# Shaping a nanobody against a bacterial DUF309 domain-containing protein

Target, the DUF309 domain-containing protein: MLNLAVPPWNALARGADLFNRGLHFDAHEVWEELWLELEDEPRLFVQGLIQLAAAGHKAFVQHQPRGCVKLLRSALEKLEAAPRDFLGIETRSFLRAVRRMLAEAERWNDGEIAGLHRTLMPRVVLIGPPAVGEE

Starting nanobody, numbered sequentially along its chain: EVQLQESGGGLVQAGGSLRLSCAASGSISYAFSVGWYRQAPGKQREVVAVIIMGSFIGYVDSVKGRFTISRDNAKNTVYLQMNSLKPEDTAVYYCNVQRITRDRRQEWGKGTLVTVSS

All structures and binding effects described here are computed predictions, not measurements.

## The CDR loops and the target residues facing them

Where does the binder's Tyr30His variant land relative to the starting design?

Result: Far below it in predicted binding, so the start remains the working design. In CDR1, Tyr30 rests against target Glu41, Pro83 and Phe86. With histidine, no reliable binding position emerges. Its smaller, more polar ring may cover the proline and phenylalanine less well.

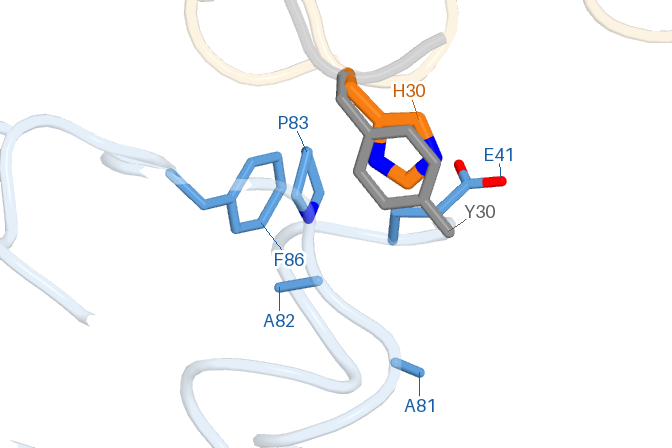
Tyr30His beside target Glu41, Pro83 and Phe86, with the old side chain gray, the new one orange and target residues blue. Throughout, dashed lines are the polar contacts of just the one model drawn; the text counts only contacts that most of the models share.

Suppose Phe56Tyr, Gln98Ile and Arg104His are present. Does the nanobody become a poorer binder?

Result: Yes, it is predicted to be much poorer. Binder Phe56 lies against target Pro8, Leu34, Glu37 and Leu38. Binder Gln98 grazes target Pro130, Ala131 and Val132, while Arg104 hydrogen-bonds to the target's Pro129 backbone. The variant cannot be placed with confidence, and no single substitution can take the blame.

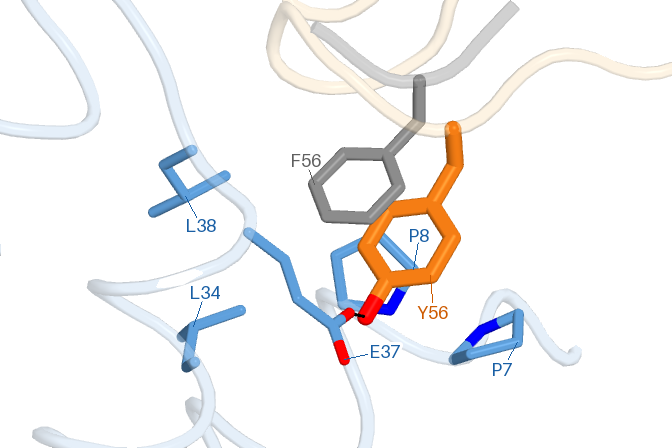
Phe56Tyr with target Pro8, Leu34, Glu37 and Leu38.

Gln98Leu: keep or toss?

Result: Toss; predicted binding worsens. Leucine turns a glancing CDR3 contact into packing against target Pro130, and binder Val47 and Ile100 gain target Leu2 and Pro129, respectively. However, binder Phe32 loses target Ala5, Pro130 and Val132, which may outweigh those gains.

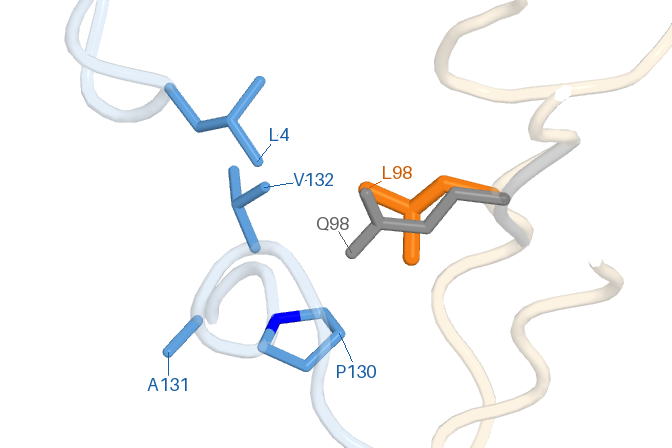
Gln98Leu with target Leu4, Pro130, Ala131 and Val132.

How does Arg99Phe compare with the working design?

Result: It is computed to fall far below it. In CDR3, Arg99 only brushes target Asp85, yet phenylalanine leaves the binder without a dependable placement. So light a contact hardly explains the drop, though positive charge near the aspartate may matter.

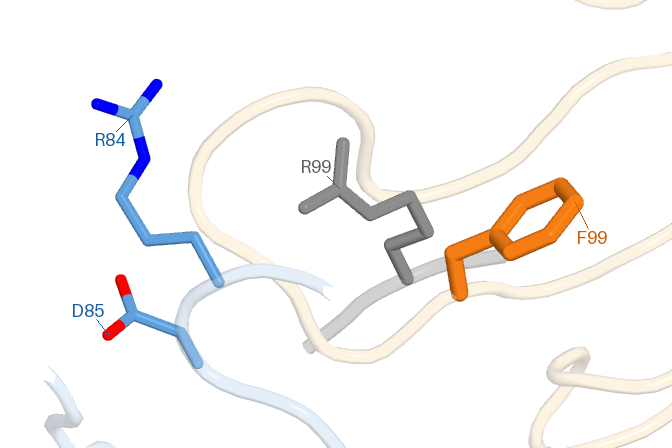
Arg99Phe with target Arg84 and Asp85.

Suppose the binder carries Tyr30Glu. Does it bind less well?

Result: Yes, far less well in the prediction. The ring that covers target Glu41, Pro83 and Phe86 is gone, and the binding position becomes uncertain. Glutamate probably suits this partly nonpolar patch poorly and may repel Glu41.

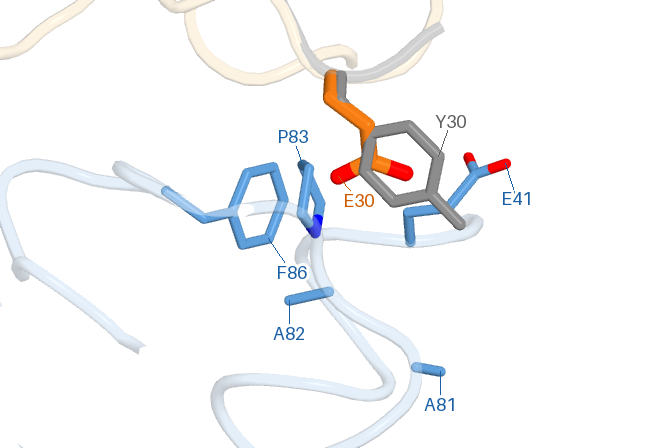
Tyr30Glu, overlaid on the working design's pose, with target Glu41, Pro83 and Phe86.

Ser55Asn, Gln98Asn and Arg99Ile together: keep or toss?

Result: Toss; modelled binding weakens. Binder Ser55 touches target Leu38 and hydrogen-bonds to the Glu39 backbone; asparagine touches both and bonds to the Glu37 backbone instead. Binder Asn98 meets target Pro130 and bonds to the Ala131 backbone, while Ile99 finds no lasting partner. Binder Arg102 gains a salt bridge to target Glu90, but binder Phe32, Ser33 and Tyr37 all lose packing. New polar contacts do not guarantee a better interface.

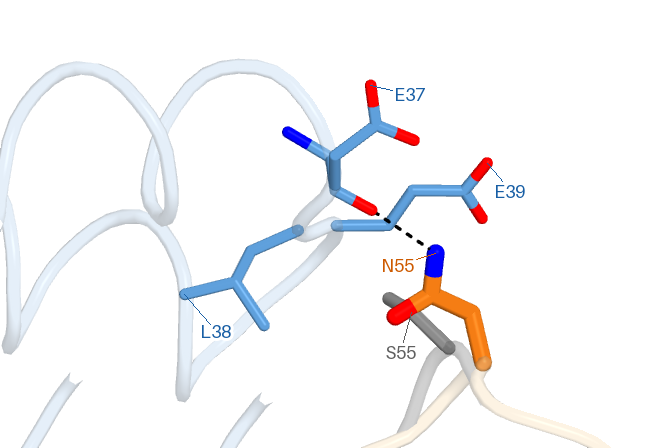
Ser55Asn with target Glu37, Leu38 and Glu39.

Where does Arg99Ile alone land?

Result: Below the working design in predicted binding. The light contact with target Asp85 is not replaced. Binder Ser33 and Ile52 also lose target Val132, and Val47 loses target Gly133, suggesting that the effect spreads beyond CDR3.

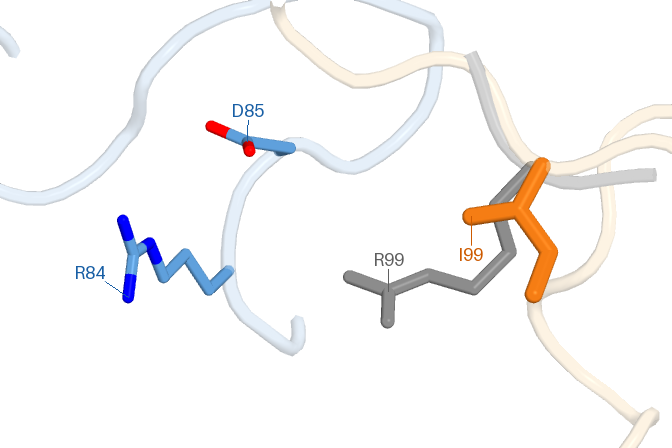
Arg99Ile with target Arg84 and Asp85.

## Around the target's N-terminal stretch

Suppose Gly58Trp is introduced. Is the binder poorer for it?

Result: Yes, it is expected to be far poorer. Gly58, in CDR2, sits just within reach of target Leu4, and the tryptophan variant yields no trustworthy complex. There may be no room for so large a side chain, or the backbone may need glycine's flexibility.

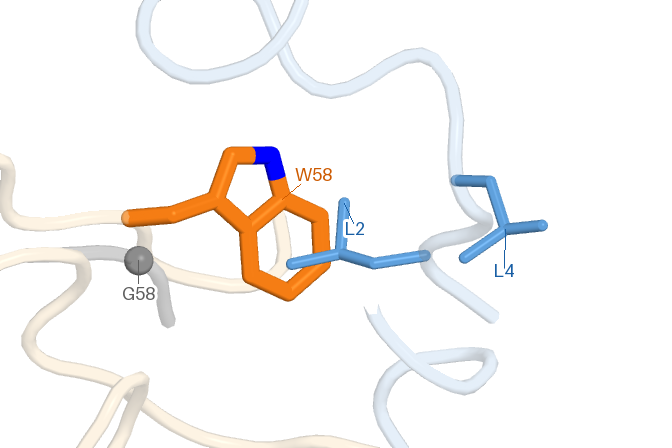
Gly58Trp with target Leu2 and Leu4.

Phe32Tyr, Ser55Thr and Phe56Trp: keep or toss?

Result: Keep; predicted binding improves, and all three enter the working design. Binder Phe32 contacts target Ala5, Trp9, Pro130 and Val132. Tyrosine, with its added hydroxyl, keeps Trp9, reaches Pro129 and hydrogen-bonds to the Leu4 backbone. Binder Thr55 retains target Leu38, adds Pro8 and bonds to the backbone of Glu37 in place of Glu39. Binder Trp56 leaves target Leu34, Glu37 and Leu38 to lie along Val6, Pro7 and Pro8, whose proline rings plausibly suit a broad aromatic face.

Elsewhere, binder Val47 and Ile52 gain packing, Ser33 and Val50 lose some, and Tyr37 loses its hydrogen bond to target Gly133. The credit belongs to the three substitutions as a set.

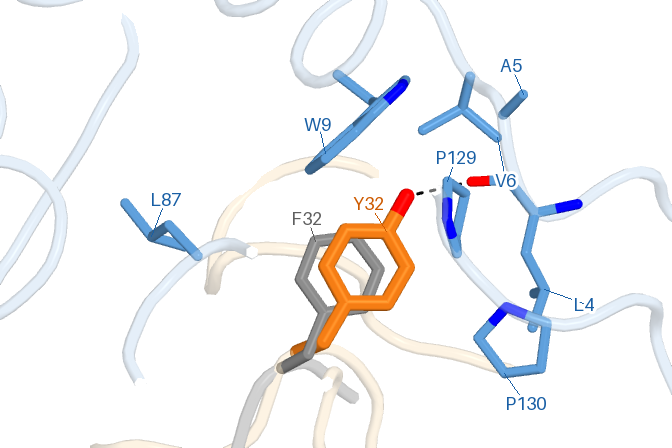
Phe32Tyr with target Leu4, Ala5, Trp9, Pro129 and Pro130.

Where does Gln98Met land relative to this working design?

Result: Above it in predicted binding, and it is carried forward. Binder Gln98 now packs against target Pro130; methionine keeps that contact and also reaches Leu4. Its flexible, nonpolar chain thus links the target's two terminal stretches, which apparently outweighs a lost hydrogen bond between binder Asn73 and target Asp40. Leucine does not make this link, though it is tested in a different background.

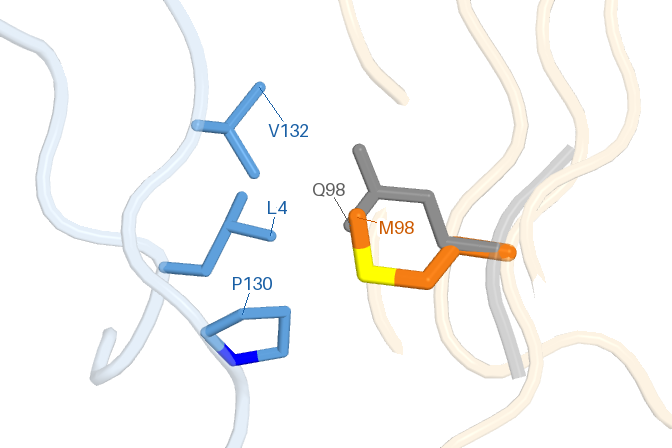
Gln98Met with target Leu4, Pro130 and Val132.

## CDR1 and CDR2

Suppose Tyr32Asn, Val50Met and Thr55Ile are added. Does binding suffer?

Result: Yes, severely, according to the prediction. In the working design, Tyr32 engages target Leu4, Trp9 and Pro129, Val50 skims target Leu2, and Thr55 touches target Leu38. The variant has no well-defined placement. Losing the aromatic ring is a plausible cause, but the other substitutions may contribute.

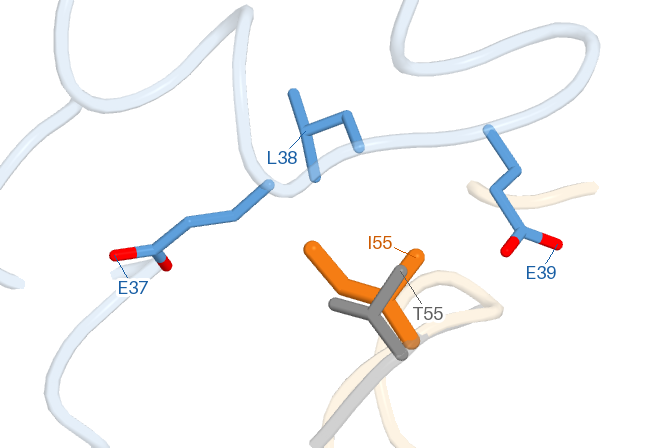
Thr55Ile, overlaid on the working design's pose, with target Glu37, Leu38 and Glu39.

Tyr30Glu on the current working design: keep or toss?

Result: Toss; computed binding drops sharply. Binder Tyr30 still covers target Glu41, Pro83 and Phe86, and glutamate again leaves the complex uncertain. Gains elsewhere do not appear to make this ring dispensable.

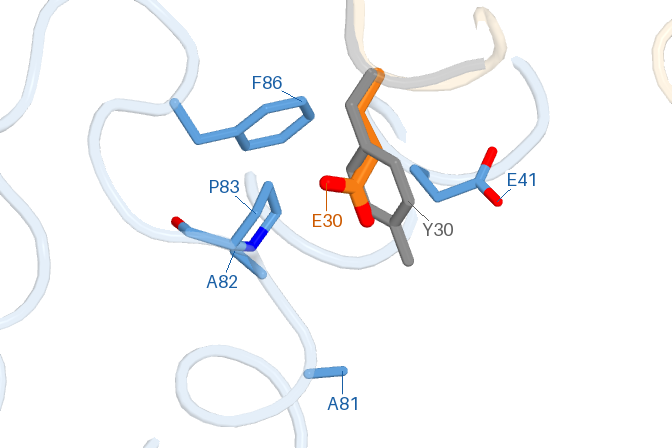
Tyr30Glu, laid onto the working design's pose, near target Glu41, Pro83 and Phe86.

Where does Ile52Met stand against the working design?

Result: Far below it in modelled binding. Binder Ile52 nestles against target Leu4 and Val6, whereas the methionine variant cannot be positioned reliably. Both side chains are nonpolar, so isoleucine's compact, branched shape is probably what matters.

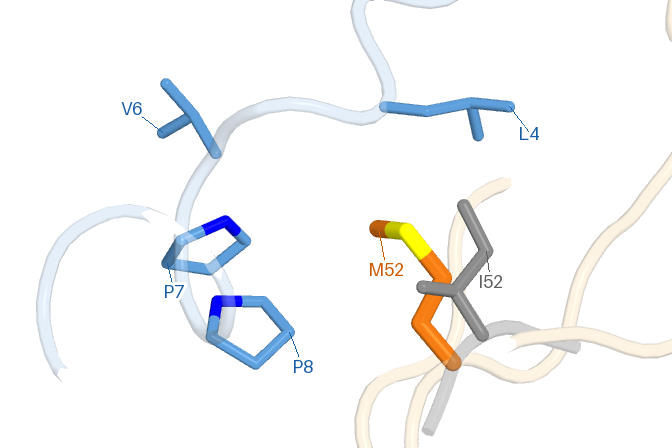
Ile52Met with target Leu4, Val6, Pro7 and Pro8.

## From CDR2 across to CDR3

Suppose Trp56Phe, Met98Gln and Arg99Ile are present. Is this a poorer binder?

Result: Yes, a much poorer one by prediction. Binder Phe56 gives up target Pro7 while regaining Leu34, Glu37 and Leu38. Binder Gln98 loses target Leu4 and only grazes Pro130 and its neighbours. Ile99 lacks the hydrogen bond that binder Arg99 now makes to the target's Arg84 backbone.

Binder Val50 and Thr55 gain contacts, but Tyr32 loses its bond to target Leu4, and Ile52 loses target Val6. Together, the changes suggest a looser hold on the target's N-terminal stretch.

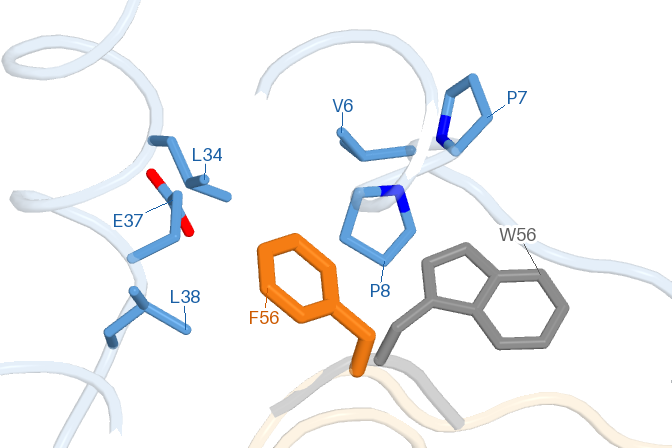
Trp56Phe with target Val6, Pro7, Pro8, Leu34, Glu37 and Leu38.

Ile100Leu: keep or toss?

Result: Keep; predicted binding improves greatly. Binder Leu100 retains isoleucine's contacts with target Trp9, Gly88, Gly128 and Pro129, dropping Ile127. Binder Val50 regains target Leu4, and Thr55 shifts from target Leu38 to Glu39. Branching farther from the backbone may let the loop settle better, but the contacts alone do not explain so large a gain.

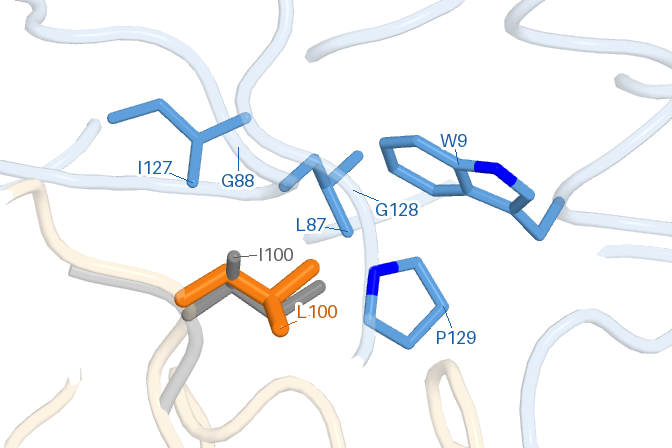
Ile100Leu with target Trp9, Gly88, Ile127, Gly128 and Pro129.

## The whole interface

The best design overall carries Phe32Tyr, Ser55Thr, Phe56Trp, Gln98Met and Ile100Leu. Its interface is confidently modelled, and it is predicted to bind far better than the start.

Final sequence: EVQLQESGGGLVQAGGSLRLSCAASGSISYAYSVGWYRQAPGKQREVVAVIIMGTWIGYVDSVKGRFTISRDNAKNTVYLQMNSLKPEDTAVYYCNVMRLTRDRRQEWGKGTLVTVSS

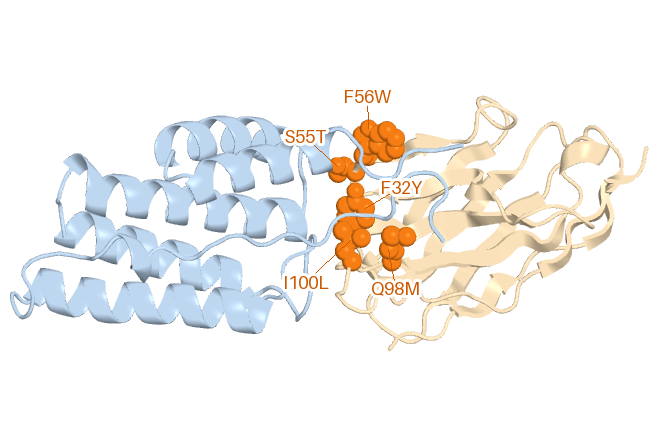
The final complex, with the target pale blue, the binder pale orange and side chains that differ from the start as orange spheres.

The predictions favor well-fitted aromatic and nonpolar side chains, supported by hydrogen bonds to the target's backbone. Single substitutions make the clearest case for binder Tyr30 against target Pro83 and Phe86, Ile52 against target Leu4 and Val6, Met98 between target Leu4 and Pro130, and Leu100 beside target Trp9. Binder Tyr32, Thr55 and Trp56 are favored as a group, and Arg99 is preferred to either nonpolar replacement.

They disfavor histidine or glutamate at binder position 30, tryptophan's bulk at 58, and phenylalanine or isoleucine at 99. They also caution against treating nonpolar residues as interchangeable: methionine helps predicted binding at 98 but harms it at 52, so each site appears to need its own shape.